# Mutations in a minibinder against bacterial glutaredoxin

Target, bacterial glutaredoxin: MAKVRMYCTRFCPYCIMAIRLLTKKGQEIEKIFVDDDPSLRDHMIEESQGRTTVPQIFIDEAHIGGYTDMVQLDHNDALDSLLTAEAAI

Starting minibinder: RPRFPFGGMDADDMAFLRSLYRSVRRQLREALRRGDGNERIIRILREVLPIIQEMLDNAEYFLALAN

Modelled complex:
């Protein structure tokens, strides 16, 4: 399984749905909560090439983007291969 | 069947999101009833509801376009 990191907040509905999608696939997530943490939010922005919103999702160090970016990959059958080598055939 | 930005949101996801909306609305109503509720929580709940509604509206719109 790939390593998934996600910058998120506890009450953001997009974050909740992103977590739900990955959890449905059996993927563990390292959640980095930026609630009321300007320093950590600045770090997210730097790592996310200037994106200021949550969630920001990383799979094996590759920046995927937010919820809609991840959903697009899933619709194109590209997400499973990023999460597992066996799903990518 | 490809779907645009919310294409990963199936009927189960939309039902979950509607349930989340109702739960947040109930919690907000309870916090307001108390009169001495946590203002920070009330502000968060008020901000979350329109976001959930927007997500539901967008999912229904894109579903209609895909069909």
């Amino acid at each position: 399984m790939a390593k998934v990191r996600m910058y998120c907040t506890r009450f953001c509905p997009y974050c909740i749905m992103a977590i739900r999608l990955l959890t449905k696939k059996g993927q563990e997530i390292e959640k980095i909560f930026v609630d009321d943490d300007p320093s950590l939010r600045d770090h997210m922005i730097e790592e996310s090439q200037g994106r200021t919103t949550v969630p920001q999702i990383f799979i094996d160090e590759a920046h995927i983007g937010g919820y809609t970016d991840m959903v697009q990959l899933d619709h194109n059958d590209a997400l499973d291969s990023l999460l597992t080598a066996e799903a990518a055939i | 069947r490809p779907r645009f930005p919310f294409g990963g949101m199936d009927a189960d996801d939309m039902a979950f999101l509607r349930s989340l909306y109702r739960s947040v609305r109930r919690q907000l109503r309870e916090a307001l009833r108390r009169g001495d509720g946590n203002e920070r929580i009330i502000r968060i709940l008020r901000e979350v509801l329109p976001i959930i509604q927007e997500m539901l509206d967008n999912a229904e719109y894109f579903l209609a376009l895909a069909n």

However plausible, the structures and binding effects described here are predictions, not measurements.

## Arg3→Thr and Leu20→Lys

With Arg3→Thr and Leu20→Lys, predicted binding suffers, and the starting design stays. In the binder's first helix, Arg3 rests against target His75, whereas threonine finds no lasting partner. Position 20, in the second helix, only grazes target Ile16 with either side chain. The cost may come from the lost contact or from placing a charge beside a nonpolar residue.

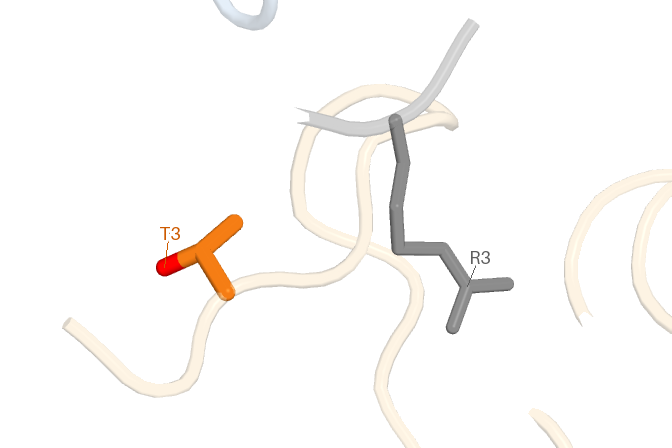
Arg3→Thr with the old binder laid onto the new pose, the old side chain gray and the new one orange; target residues, blue in other close-ups, are too distant to be drawn. Dashes in these pictures mark polar contacts in a single prediction; the text counts only contacts that most of the models share.

## Pro5→Val and Gly8→Met

If the binder acquires Pro5→Val and Gly8→Met, the complex is expected to be more stable, and both mutations are kept. Val5 retains proline's contact with target Thr68 and adds Val71. Gly8 hardly reaches target Val71 and His75, while methionine lies against both. The first helix probably benefits from covering more nonpolar surface.

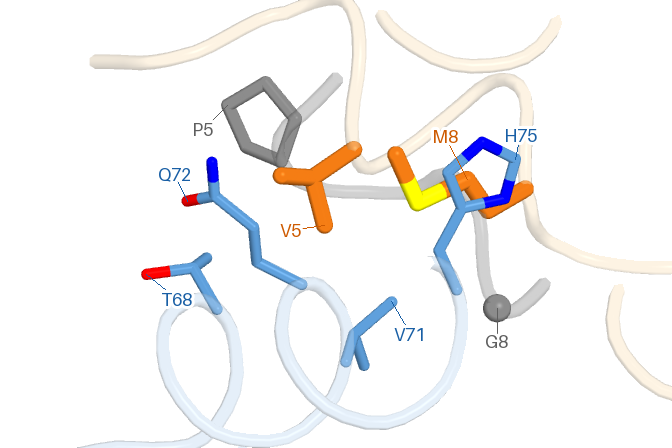
Pro5→Val and Gly8→Met with target Thr68, Val71, Gln72 and His75.

## Asp10→Ser and Phe16→Val

The predicted outcome of Asp10→Ser and Phe16→Val is a loss of target engagement, so neither is kept. Phe16, in the binder's second helix, spans target Ile16, Met17 and Arg20, but valine reaches only Arg20. In the preceding loop, Ser10 gives up a marginal contact with target Lys24. Removing the broad ring seems the likelier cause.

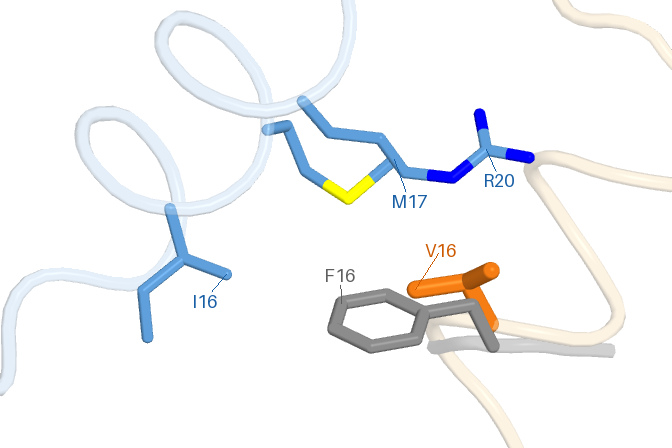
Phe16→Val with target Ile16, Met17 and Arg20.

## Asp12→Glu and Phe16→Ala

Applied to the best design so far, Asp12→Glu and Phe16→Ala disfavor modelled binding and are dropped. Binder Asp12 has a backbone hydrogen bond with target Arg20, which Glu12 merely brushes. Alanine, like valine, leaves target Ile16 and Met17. Other contacts shift both ways: binder Met9 gains target Met17, for example, while binder Met55 loses it. The rearrangement apparently cannot make up for the missing ring and hydrogen bond.

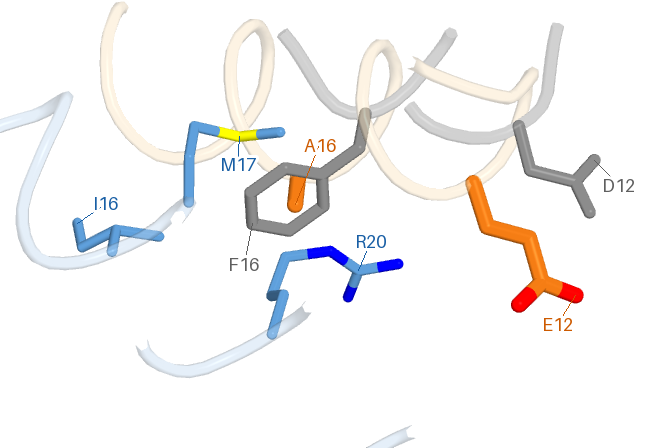
Phe16→Ala and Asp12→Glu with target Ile16, Met17 and Arg20.

## Asp10→Tyr and Glu54→Trp

With Asp10→Tyr and Glu54→Trp, predicted binding suffers badly, and the mutant is set aside. Binder Asp10 and third-helix Glu54 skim target Lys24 and Tyr14, respectively. The mutant cannot be placed reliably on the target, so its contacts offer no explanation. Two bulky rings may crowd the rim, or the lost charges may matter.

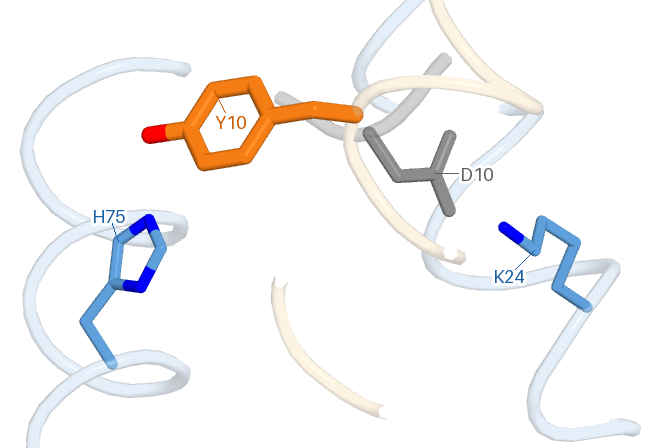
Asp10→Tyr with target Lys24 and His75.

## Val24→His and Glu47→Arg

Assuming the binder acquires Val24→His and Glu47→Arg, the complex is predicted to be more stable, and both are carried forward. In the second helix, Val24 has no steady partner, while histidine lightly touches target Phe11. Third-helix position 47 makes no lasting contact before or after. Binder Ile41 now meets Phe11, and binder Met55 leaves target Met17. Better enclosure of Phe11 may help, though these small changes explain the gain only partly.

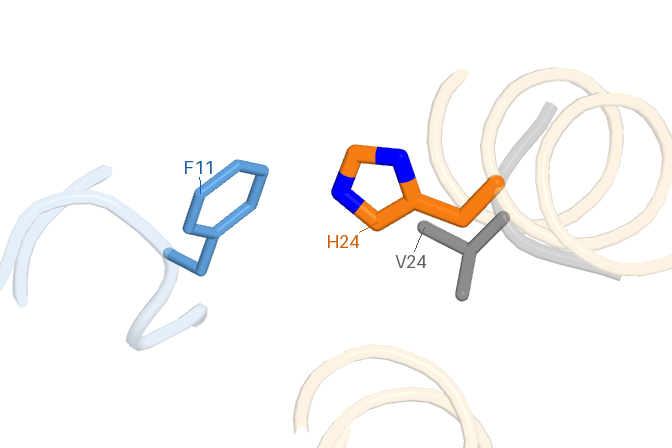
Val24→His with target Phe11.

## Val48→Ala and Met55→Phe

Val48→Ala and Met55→Phe bring a large loss in computed engagement and are discarded. In the binder's third helix, Val48 sits against target Phe11 and Pro13, and Met55 against Pro13 and Tyr14. No dependable binding arrangement emerges for the mutant. Shrinking one side chain while enlarging the other could unseat the helix.

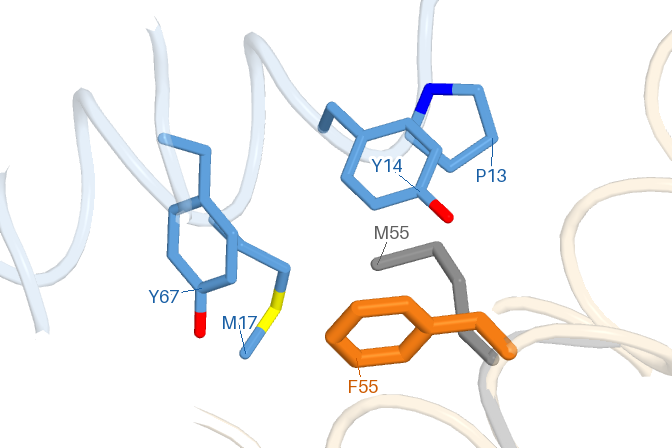
Met55→Phe, with the mutant laid onto the earlier design's pose, beside target Pro13, Tyr14, Met17 and Tyr67.

## Arg1→Lys and Ile51→Phe

Applied to the best design so far, Arg1→Lys and Ile51→Phe strongly disfavor predicted binding, and neither stays. The binder's first residue has no steady contact in either form. Phe51 touches target Pro13 and Tyr14 just as isoleucine does, and binder Leu45 gains target Phe11. The contacts do not explain the loss, though a rigid ring may fit this third-helix site poorly.

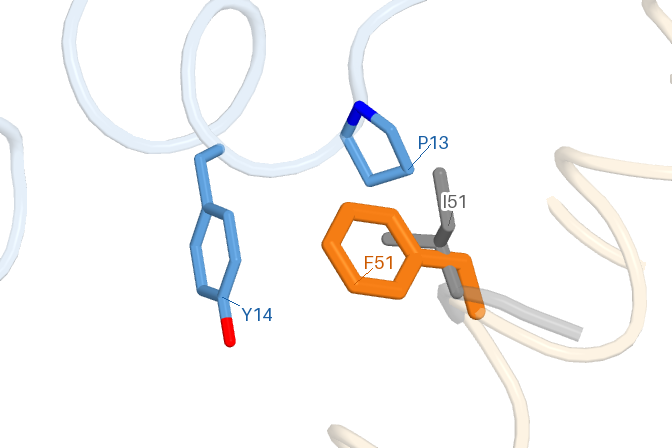
Ile51→Phe with target Pro13 and Tyr14.

## Ile41→Phe and Met55→Leu

With Ile41→Phe and Met55→Leu, modelled binding falls sharply, and the pair is dropped. Both third-helix positions keep their target partners: Phe11 for position 41, and Pro13 and Tyr14 for position 55. Since the partners reveal no cause, shape is a possibility, with a ring too bulky or branched leucine less adaptable than methionine.

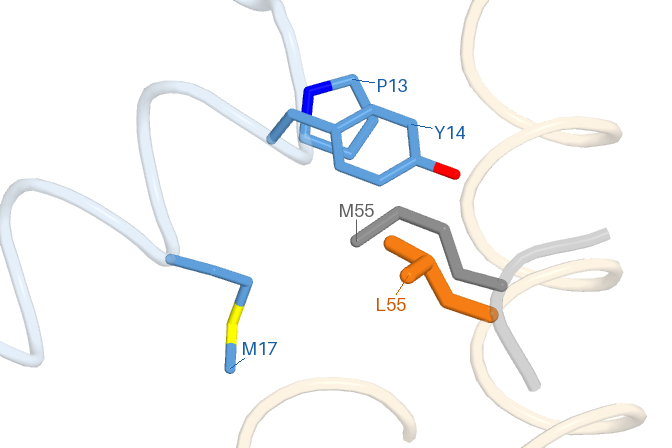
Met55→Leu with target Pro13, Tyr14 and Met17.

## Asp13→Asn and Val48→Thr

If the binder takes on Asp13→Asn and Val48→Thr, the complex is expected to be less stable, so neither is kept. Second-helix Asp13 forms salt bridges with target Arg20 and Lys24. Neutral asparagine still touches target Met17 but replaces those bridges with a hydrogen bond to Arg20. Binder Asp12 takes over the bridges, while binder Val5 leaves target Thr68 and Val71, and binder Phe6 leaves target Tyr14. Thr48 keeps valine's partners, Phe11 and Pro13, but brings a hydroxyl to their nonpolar surface. Either mutation could be costly.

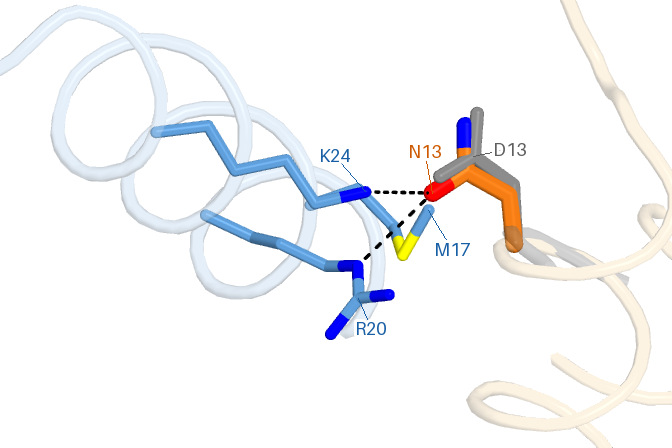
Asp13→Asn with target Met17, Arg20 and Lys24.

## Arg1→Leu and Met55→Tyr

The outcome of Arg1→Leu and Met55→Tyr is a large predicted loss of engagement, and both are discarded. Binder Arg1 has no steady contact to lose, whereas Met55 lies against target Pro13 and Tyr14. That makes position 55 the likelier cause, but the mutant's placement is too uncertain to interpret.

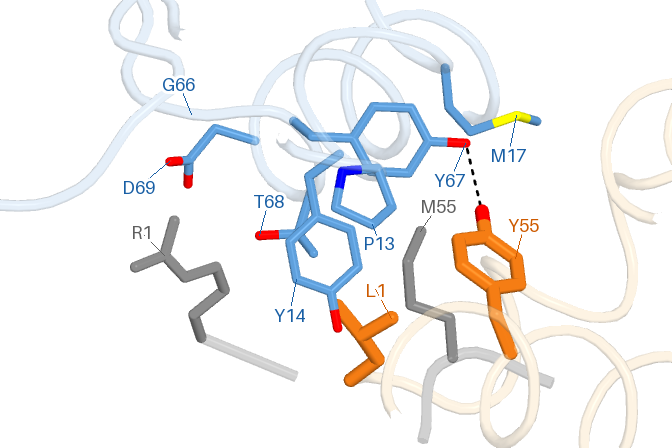
Met55→Tyr and Arg1→Leu with target residues including Pro13, Tyr14, Met17 and Tyr67.

## Phe16→Ile and Met55→Gln

Introduced into the best design so far, Phe16→Ile and Met55→Gln strongly disfavor computed binding and are not retained. The binder loses its ring against target Ile16, Met17 and Arg20, and swaps the thioether beside target Pro13 and Tyr14 for a polar amide. Its new position is unresolved, plausibly because two nonpolar anchors weaken at once.

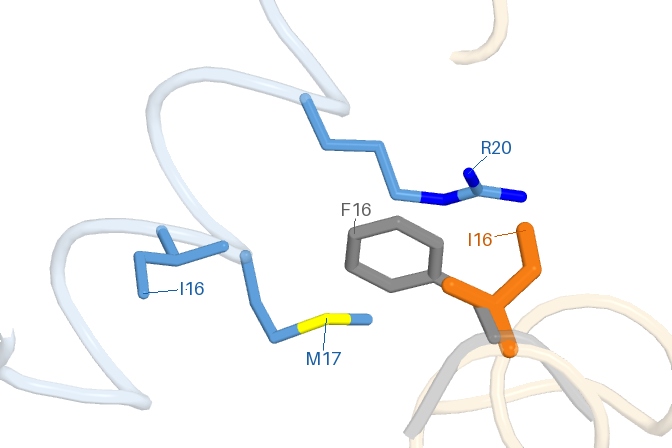
Phe16→Ile, with the mutant laid onto the earlier design's pose, beside target Ile16, Met17 and Arg20.

## Met9→Tyr and Leu17→Ile

With Met9→Tyr and Leu17→Ile, predicted binding suffers, and the mutant is set aside. Binder loop residue Met9 only grazes target Tyr67, while tyrosine settles against it and target Met17. Binder position 17 keeps its contact with Met17, and Met8 gains Tyr67. However, binder Val5 loses target Thr68 and Val71, and binder Phe6 loses target Tyr14. The local gains may come at the price of shifting the first helix.

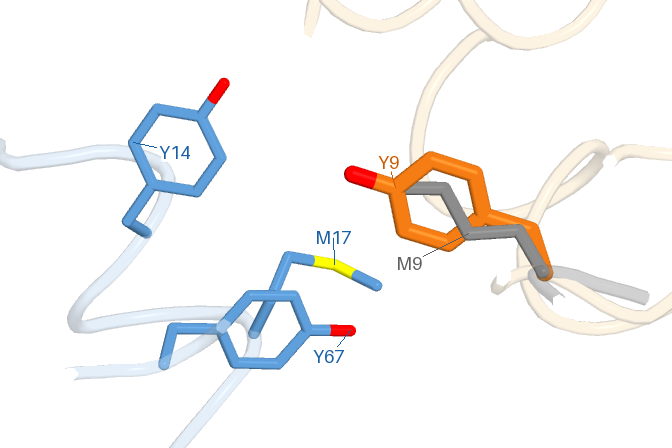
Met9→Tyr with target Tyr14, Met17 and Tyr67.

## Arg1→Ser, Pro2→Arg and Met55→Phe

Assuming the binder acquires Arg1→Ser, Pro2→Arg and Met55→Phe, the modelled complex is far less stable, and none is kept. Position 1 still has no steady partner, and Arg2 gains a hydrogen bond to target Tyr14. Phe55 keeps Tyr14 but trades target Pro13 for Tyr67. Binder Phe6 loses Tyr14, although other contacts appear, including a salt bridge from binder Asp10 to target Lys24. Disturbed packing around Pro13 and Tyr14 may outweigh these additions.

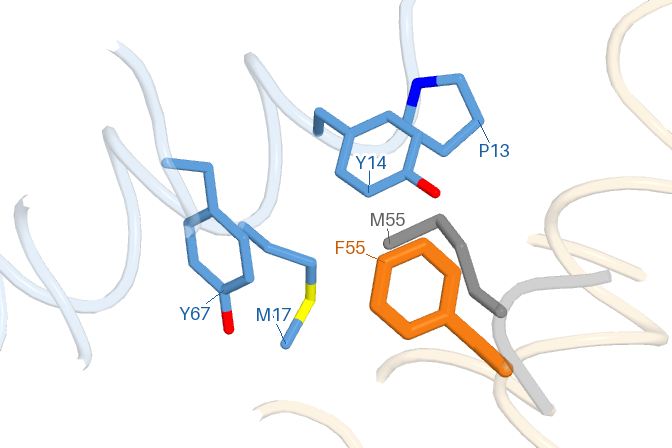
Met55→Phe with target Pro13, Tyr14, Met17 and Tyr67.

## Phe4→Leu, Gln27→Ile and Ile44→Thr

The predicted outcome of Phe4→Leu, Gln27→Ile and Ile44→Thr is improved engagement, and all three are kept. Leu4 gives up a faint contact with target Gln72. Second-helix Ile27 reaches target Phe11, which glutamine does not, and third-helix Thr44 preserves isoleucine's contact with that ring. Binder His24 now hydrogen-bonds to the Phe11 backbone, binder Leu45 joins the packing there, and binder Arg40 rests against target Asp36. A fuller pocket around Phe11 is the likely benefit, though no single mutation can be credited.

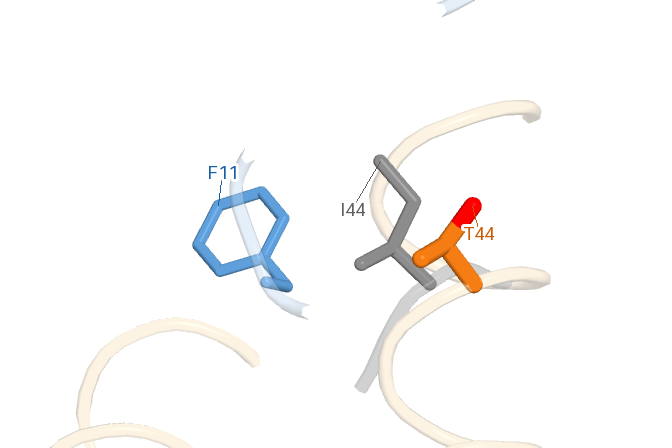
Ile44→Thr with target Phe11.

## Val5→Ala, Ile41→Leu and Leu56→Ile

Applied to the best design so far, Val5→Ala, Ile41→Leu and Leu56→Ile are roughly neutral for predicted binding and are not adopted. Ala5 still meets target Thr68 and Val71, Leu41 still meets target Phe11, and binder position 56 remains without a steady partner. These modest nonpolar swaps appear to be tolerated together.

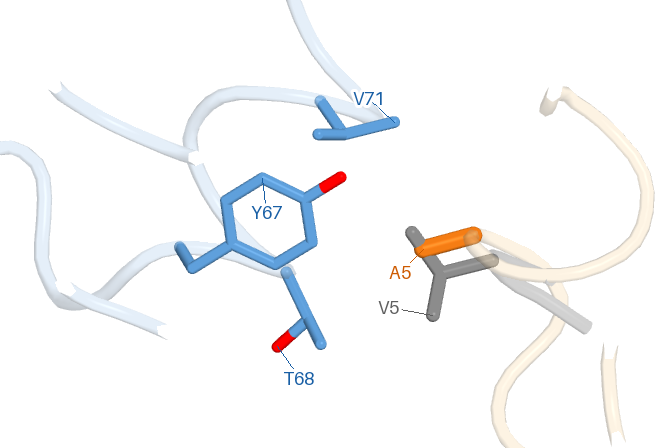
Val5→Ala with target Tyr67, Thr68 and Val71.

## The resulting design and what the target wants

The best design overall carries Phe4→Leu, Pro5→Val, Gly8→Met, Val24→His, Gln27→Ile, Ile44→Thr and Glu47→Arg. It is predicted to bind far better than the starting design, with a confidently modelled interface.

Final sequence: RPRLVFGMMDADDMAFLRSLYRSHRRILREALRRGDGNERIIRTLRRVLPIIQEMLDNAEYFLALAN

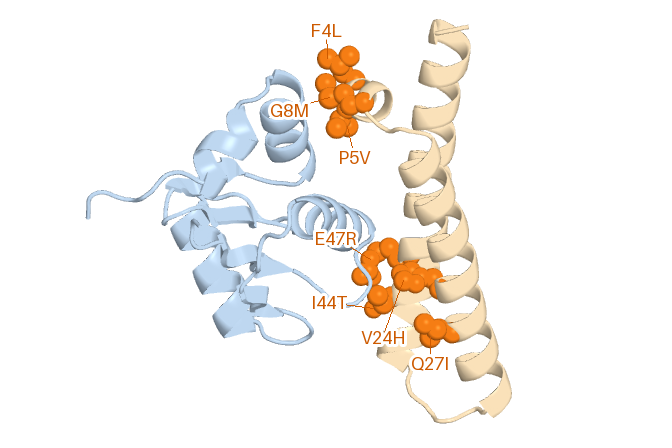
The whole final complex, with the target pale blue, the binder pale orange and side chains that differ from the start as orange spheres.

The predictions favor a mostly nonpolar pocket around target Phe11, built from binder Ile27, Ile41, Thr44, Leu45 and Val48, with His24 bonding to the target backbone. Over target Pro13 and Tyr14, they favor aliphatic Ile51 and flexible Met55, supported by Ile52 on Pro13. Every mutant that replaces Met55, whether with an aromatic, branched or polar residue, fares far worse, although each also carries other mutations.

Along the target helix bearing Ile16, Met17, Arg20 and Lys24, the favored binder offers a broad ring at position 16, leucine at 17 and a carboxylate at 13. Binder Arg40 supplies another charge pair, with target Asp36. Near target Thr68, Val71 and His75, the predictions favor a small nonpolar residue at binder position 5 and a longer one at 8.

Because the mutations come in groups, the cautions are inferences. The predictions argue against shrinking binder Phe16, neutralizing Asp13, making Val48 smaller or polar, and adding aromatic rings at positions 9, 10, 41, 51, 54 or 55. New contacts appear to help most when they leave the existing anchors in place.